A nanobody against a Sphingomonas CopC domain protein

The starting design was a 117-residue nanobody modelled against a methionine-rich patch, mostly loops, on a CopC domain-containing protein from Sphingomonas. Every structure and binding effect described here was computed, and none was measured. Residues are numbered sequentially along each chain, not by an antibody scheme.

Target sequence: MRRLILSSAAAMLIAAPAFAHPDLVSSTPAADATVAPTNRVEITFSDKLTAQSVGATLEMVDMPGMRMAAPMKMKAATSVSTDGMTLIATTSKPLPKGTYKLTYHVASADTHGVDGDLAFTVQ

Starting nanobody: DVQLVESGGGVVQPGGSLRLSCVASGYPVSRMLVGWYRQAPGKEREKVAHINPDGKTGYADSAKGRFTISRDESKNTVYLQMNSLRPEDTAAYYCRAFDFEEITFYWGQGTLVTVSS

Here is the predicted structure of the unmutated complex.
Amino acid sequence: MRRLILSSAAAMLIAAPAFAHPDLVSSTPAADATVAPTNRVEITFSDKLTAQSVGATLEMVDMPGMRMAAPMKMKAATSVSTDGMTLIATTSKPLPKGTYKLTYHVASADTHGVDGDLAFTVQ
Amino acid sequence: DVQLVESGGGVVQPGGSLRLSCVASGYPVSRMLVGWYRQAPGKEREKVAHINPDGKTGYADSAKGRFTISRDESKNTVYLQMNSLRPEDTAAYYCRAFDFEEITFYWGQGTLVTVSS
Repeated sequence: MRRLILSSAAAMLIAAPAFAHPDLVSSTPAADATVAPTNRVEITFSDKLTAQSVGATLEMVDMPGMRMAAPMKMKAATSVSTDGMTLIATTSKPLPKGTYKLTYHVASADTHGVDGDLAFTVQ
Repeated sequence: DVQLVESGGGVVQPGGSLRLSCVASGYPVSRMLVGWYRQAPGKEREKVAHINPDGKTGYADSAKGRFTISRDESKNTVYLQMNSLRPEDTAAYYCRAFDFEEITFYWGQGTLVTVSS
């Protein structure tokens, strides 16, 4: 009778895993940025995306010299980067001067989706 | 290829009326943002009115209450009805369309409007 063996239990700080839904990490154009004409919008997320569960709609919100009454849908192709981390929206030609909004839906393989938007200006 | 042809210009007295027509070919006017612009001699080109694909319209302050933009999809035509015309409305009037799918602007060649006694 005498000696408690002190087990050194390394306390594993088990951070509860964040739900595996993708958070926006960065974008090009950056949110609310003013950029030169571009035909490409990229949004990088914190998790791999499921290509079958992504979508995006690009709208022109306003055009210089013309006050638009409602946003207008632009034709844009949507894809996911080869590493699975980036939503890519492309147009057939560089976007003209104006204000734009990309509305997106993305999901990873084991979560429900996330909706968001990104606004930027082309000058 | 999209082409725009304006017509309906001419000489009218102050207080008179004209209706301008912009006939499009190659693409439906209902899928484009269509506007009327004008340029008086020695002046910058300015917007007069526009019509969105969804049919909503907008006007320059100089046109409000006197001009009406409208569209007839069966004729692929956009109109500018101009009432209560004034000498300062004298200009070349141009139709412009923007195709959101091809991201392309198109201009017509213009039609002349002269308001004089």

The binder's Leu33 in CDR1, His50 in CDR2, and framework residues Tyr37 and Lys47 surrounded the target's Met66. Also in CDR2, Pro53 met target Met72 and Lys56 met target Ala69. In CDR3, Phe98, Phe100, Ile103 and Phe105 together covered the target's Met60, Met63, Met68, Met72, Met74, Thr91, Lys93 and Pro96. Binder Glu101 lay against target Lys75, while Thr104 and the backbone of Glu102 hydrogen-bonded to target Lys93. Each variant was built on the running best and compared with it.

1. Mutating leucine 33 to isoleucine in CDR1 improved predicted binding, and this variant became the running best. Both side chains rested on the target's Met66, so the contacts did not explain the gain. Isoleucine branches closer to the backbone and may have fitted the methionine a little differently.

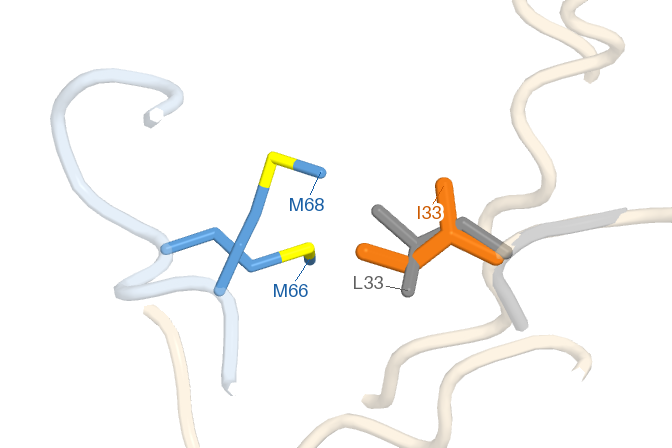
Leucine 33 to isoleucine beside target Met66 and Met68, with the old side chain gray, the new one orange and the target's residues blue. In every panel, a dashed line is a polar contact in that particular model; some don't hold up in repeat predictions, and the text doesn't count them.

2. Isoleucine 33 to alanine had a negative predicted effect. The contact with target Met66 disappeared, leaving only a glancing touch on Met72. A lone methyl group was probably too short to reach Met66, and Ile33 stayed.

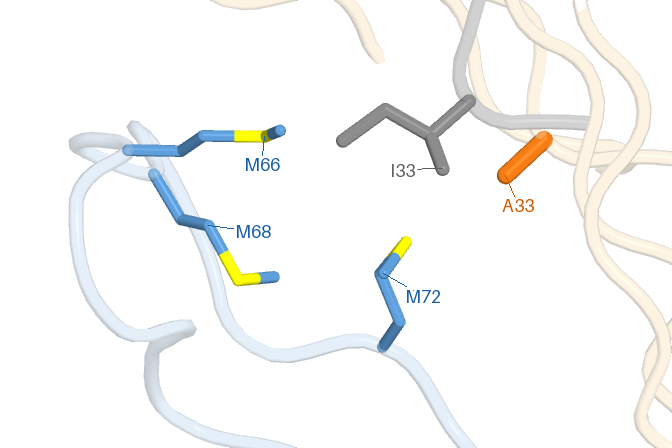
Isoleucine 33 to alanine, with target Met66, Met68 and Met72.

3. With phenylalanine 98 to leucine in CDR3, predicted binding was sharply reduced. The ring had contacted the target's Met60, Met63, Met74 and Pro96, whereas the variant could not be placed reliably on the target. Aromatic faces pair well with methionine sulfur and proline rings, which suggested that hydrophobicity alone was not enough here.

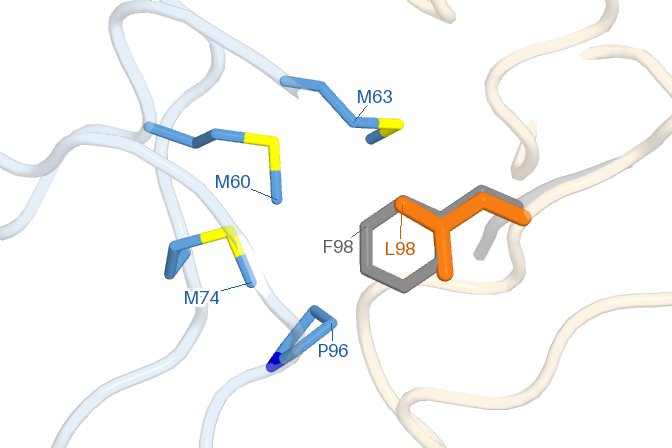
Phenylalanine 98 to leucine, with target Met60, Met63, Met74 and Pro96.

4. A variant combining glycine 35 to leucine in CDR1, histidine 50 to glutamate in CDR2 and phenylalanine 98 to isoleucine was far inferior by the score. No dependable binding arrangement emerged. Gly35 had made no lasting target contact, but His50 had touched target Met66 and Arg67 and hydrogen-bonded to the Arg67 backbone. Losing the Phe98 ring again might have sufficed, though the three effects could not be separated.

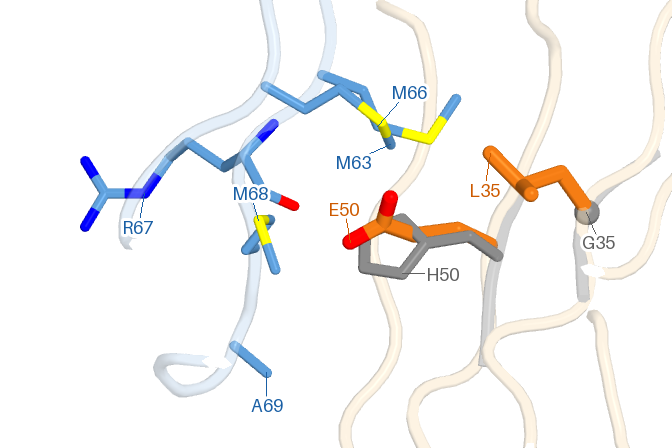
Histidine 50 to glutamate and glycine 35 to leucine, with target Met63, Met66, Arg67, Met68 and Ala69.

5. Changing lysine 56 to tyrosine in CDR2 improved predicted binding and gave a new running best. Lysine had touched only the target's Ala69, while tyrosine also lay against Arg67. An aromatic ring can stack on an arginine, and removing a positive charge near one may also have helped.

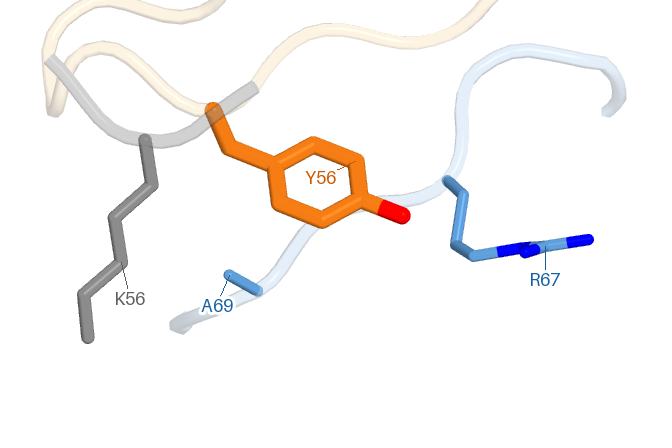
Lysine 56 to tyrosine, with target Arg67 and Ala69.

6. Threonine 104 to histidine, in CDR3, reduced predicted binding. Both residues hydrogen-bonded to the target's Lys93, so the contacts offered no clear reason. The compact threonine, which was retained, may simply have sat more comfortably there.

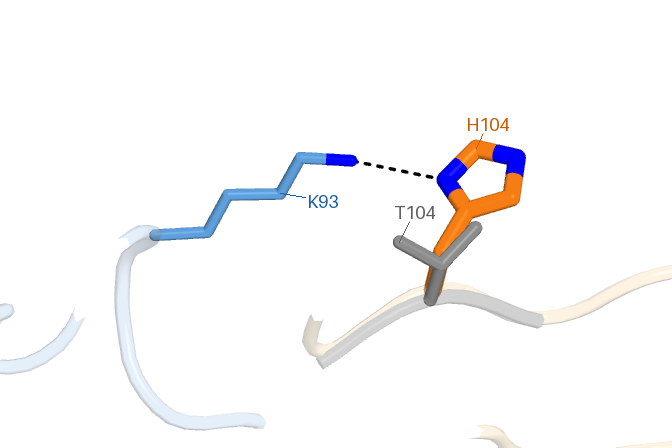
Threonine 104 to histidine, with target Lys93.

7. Together, valine 34 to isoleucine in CDR1, asparagine 52 to serine in CDR2 and phenylalanine 105 to tryptophan in CDR3 had a positive predicted effect, and all three entered the running best. Position 34 made no stable target contact before or after. Ser52 gave up asparagine's hydrogen bond to the target's Arg67 backbone and settled against Met68, while binder Asp54 gained hydrogen bonds to the backbone of target Ala69 and Ala70. Trp105 kept target Met63 and exchanged Pro96 for Met66. The smaller serine may have let CDR2 approach more closely, but no single mutation could be credited.

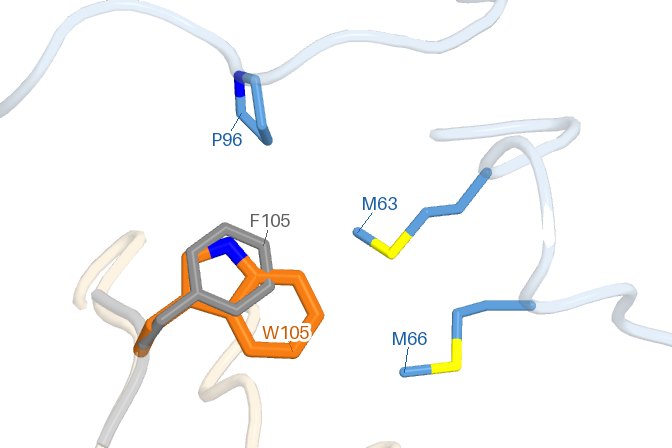
Phenylalanine 105 to tryptophan, with target Met63, Met66 and Pro96.

8. Predicted binding was greatly reduced by serine 52 to glutamine. Glutamine hydrogen-bonded to the target's Arg67 backbone instead of touching Met68, and binder Ile33 picked up target Met63. However, the binder lost its Tyr37 contact with Met66, its His50 bond to Arg67 and its Asp54 bond to Ala69. The longer side chain apparently made one hydrogen bond at its neighbours' expense.

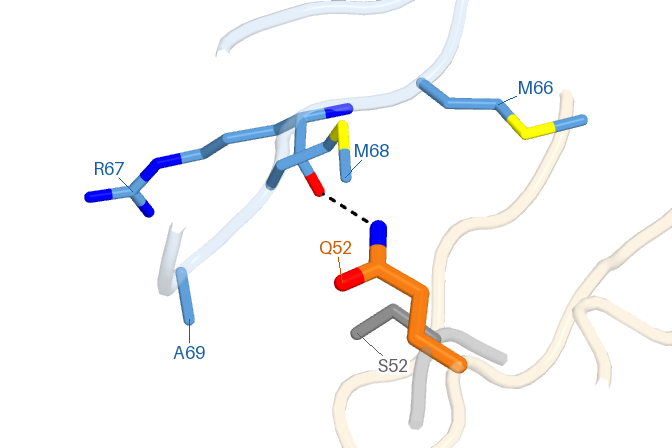
Serine 52 to glutamine, with target Met66, Arg67, Met68 and Ala69.

9. Isoleucine 33 to threonine, isoleucine 103 to asparagine and tryptophan 105 to aspartate, made together, had a strongly negative predicted effect. The modelled complex became uncertain. In the running best, Ile33 had touched target Met66 and Met68, Ile103 had covered Met74, Thr91 and Lys93, and Trp105 had covered Met63 and Met66. Three smaller or more polar replacements plausibly removed too much nonpolar contact, although their individual shares were unknown.

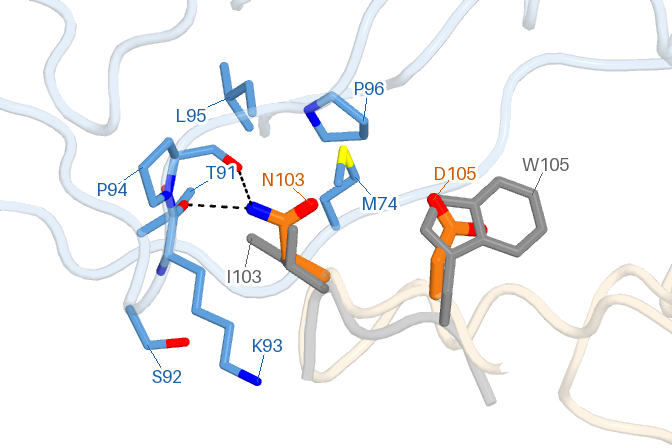
Isoleucine 103 to asparagine and tryptophan 105 to aspartate, with target Met74, Thr91, Lys93, Pro96 and nearby residues.

10. The variant carrying phenylalanine 100 to tyrosine in CDR3 was inferior by the score. Phenylalanine had nestled among the target's Met60, Met68, Met72 and Met74, but tyrosine touched only Met72 and Lys73. The added hydroxyl probably suited this oily cluster poorly. A new contact from binder Tyr56 to target Met68 and a salt bridge from binder Glu102 to target Lys75 did not compensate.

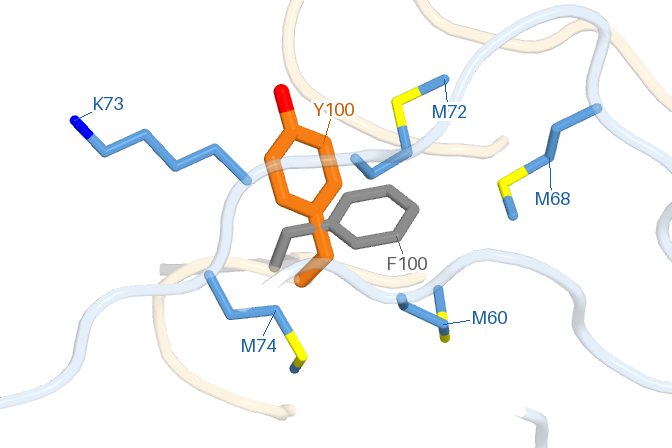
Phenylalanine 100 to tyrosine, with target Met60, Met68, Met72, Lys73 and Met74.

11. Replacing histidine 50 with phenylalanine reduced predicted binding. The new ring touched target Met66 and Arg67 but, lacking histidine's nitrogens, could not hydrogen-bond to the Arg67 backbone. Binder Ser52 also lost target Met68, while Ile103 gained target Pro96. Position 50 seemed to need a hydrogen-bonding group as well as a ring.

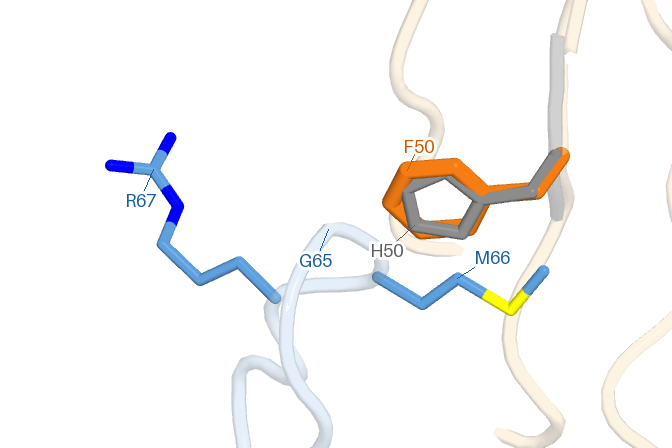
Histidine 50 to phenylalanine, with target Gly65, Met66 and Arg67.

12. For tyrosine 56 to tryptophan, the predicted effect was negative. Both rings lay against the target's Arg67 and Ala69, leaving the difference unexplained. The larger ring found no additional partner, and Tyr56 remained.

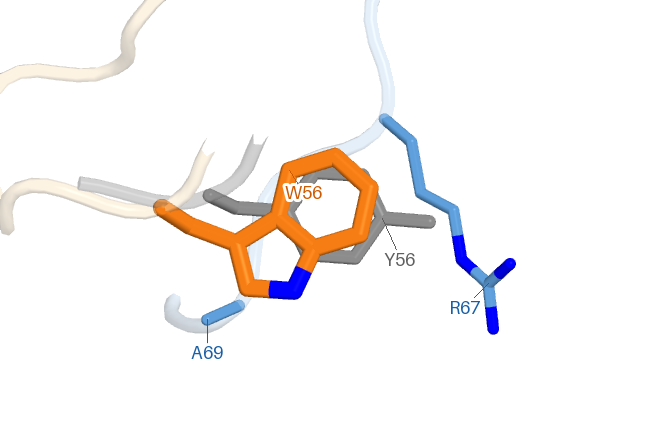
Tyrosine 56 to tryptophan, with target Arg67 and Ala69.

13. Combining phenylalanine 98 to methionine, phenylalanine 100 to tyrosine and isoleucine 103 to methionine greatly reduced predicted binding. No trustworthy placement was found. The original CDR3 trio had covered much of the target's nonpolar patch, including Met60, Met74 and Pro96. Tyr100 had already been unfavorable alone, and every replacement of Phe98 had coincided with an uncertain complex, so the effect of binder Met103 remained unknown.

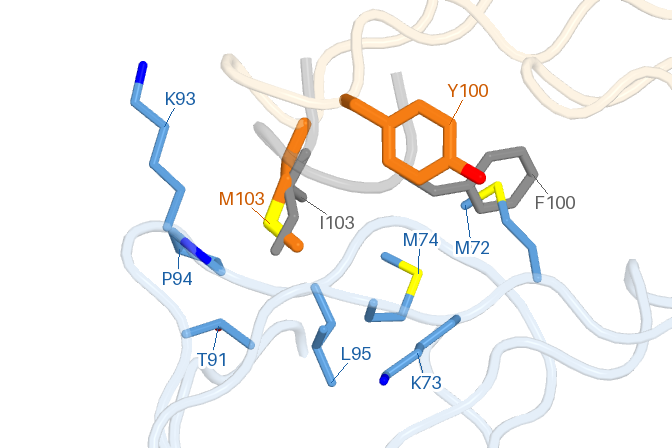
Isoleucine 103 to methionine and phenylalanine 100 to tyrosine, with target Met72, Met74, Thr91, Lys93 and nearby residues.

14. Isoleucine 33 to phenylalanine was far inferior by the score. The ring kept target Met66 but traded Met68 for Met72. Binder Lys47 lost a hydrogen bond to the target's Gly65 backbone, and binder His50 and Ser52 lost touch with Met66 and Met68, respectively. A bulky, rigid ring here probably pushed the target loop away from its other partners.

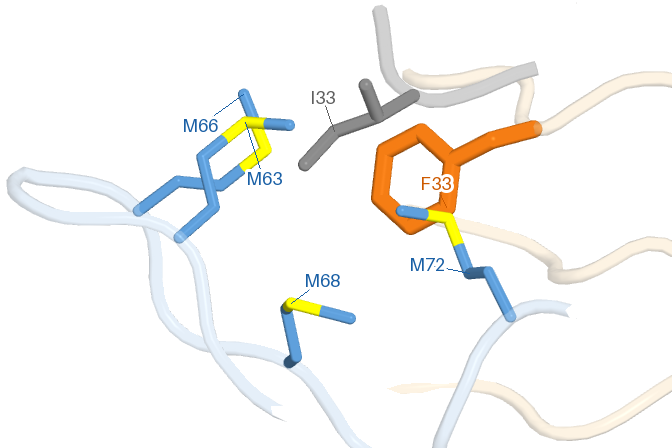
Isoleucine 33 to phenylalanine, with target Met63, Met66, Met68 and Met72.

15. Glutamate 101 to glutamine in CDR3 left predicted binding essentially unchanged. Contact with target Lys75 gave way to a hydrogen bond to the Lys73 backbone, and binder Phe100 lost target Met74. The gains and losses may have cancelled, and the negative charge appeared dispensable. The running best kept Glu101.

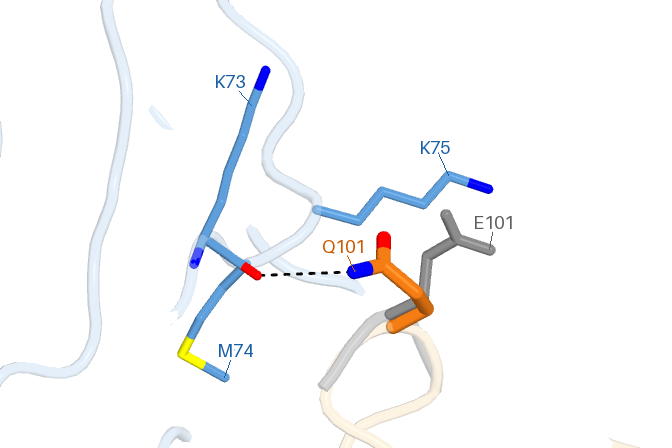
Glutamate 101 to glutamine, with target Lys73, Met74 and Lys75.

16. Serine 52 to isoleucine had a negative predicted effect. Isoleucine still touched target Met68, and binder Ile33 gained Met63, but the binder lost its Tyr37 contact with Met66, its His50 bond to Arg67 and its Asp54 bond to Ala70. The resemblance to the glutamine variant suggested that extra bulk here, polar or not, disturbed the neighbouring hydrogen bonds.

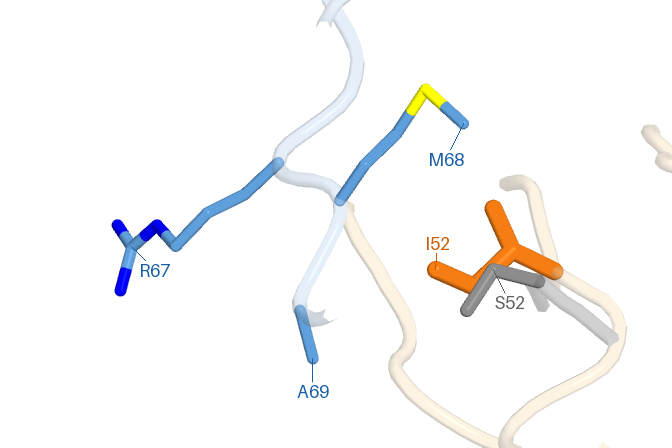
Serine 52 to isoleucine, with target Arg67, Met68 and Ala69.

17. With isoleucine 33 to glutamine, predicted binding was improved, and the mutation joined the running best. Glutamine kept target Met66 and Met68, added Met63 and hydrogen-bonded to the Met66 backbone. The backbone of binder Glu102 also regained its bond to target Lys93, although binder Tyr37 lost Met66 and Phe98 lost Met60. A slender, flexible side chain could apparently lie among the methionines while its amide reached the backbone.

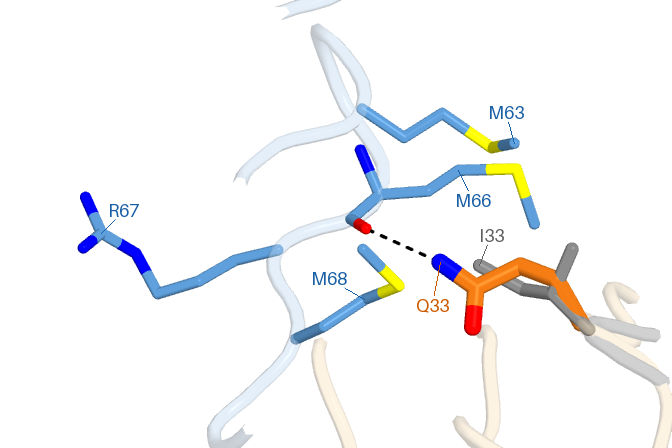
Isoleucine 33 to glutamine, with target Met63, Met66, Arg67 and Met68.

That variant was the best design overall. It carried Gln33, Ile34, Ser52, Tyr56 and Trp105, was far superior to the starting design by the score, and had a confidently predicted interface.

Final nanobody: DVQLVESGGGVVQPGGSLRLSCVASGYPVSRMQIGWYRQAPGKEREKVAHISPDGYTGYADSAKGRFTISRDESKNTVYLQMNSLRPEDTAAYYCRAFDFEEITWYWGQGTLVTVSS

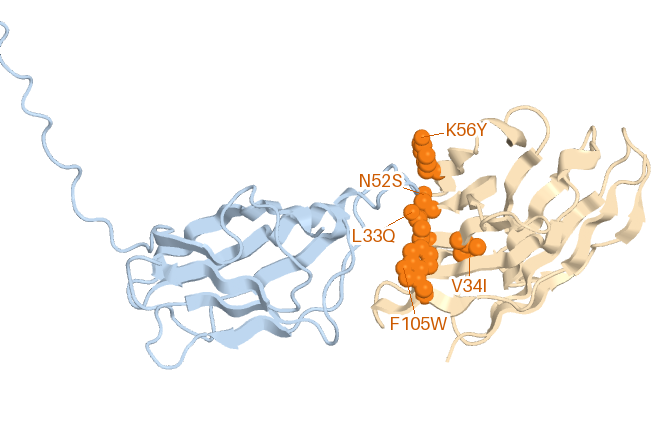
The whole final complex, with the target pale blue, the binder pale orange and the side chains that differ from the start as orange spheres.

For this target, the predictions favored nonpolar cover for the methionines, combined with hydrogen bonds to the exposed loop backbone. In CDR3, that meant phenylalanine at binder position 98, against target Met63 and Pro96, and at 100, among target Met60, Met68, Met72 and Met74. Ile103 and Trp105 extended this cover, though neither was tested alone. Threonine was preferred to histidine at 104, beside target Lys93, while 101 accepted glutamate or glutamine.

Along the target loop from Gly65 to Ala70, the predictions favored glutamine at binder position 33, histidine at 50, a small serine at 52 and tyrosine at 56, with binder Lys47 and Asp54 supplying further hydrogen bonds to the backbone. They argued against losing the ring at 98, adding a hydroxyl at 100, removing the hydrogen bond at 50, enlarging 52, using tryptophan at 56, and placing either a very short side chain or a bulky ring at 33.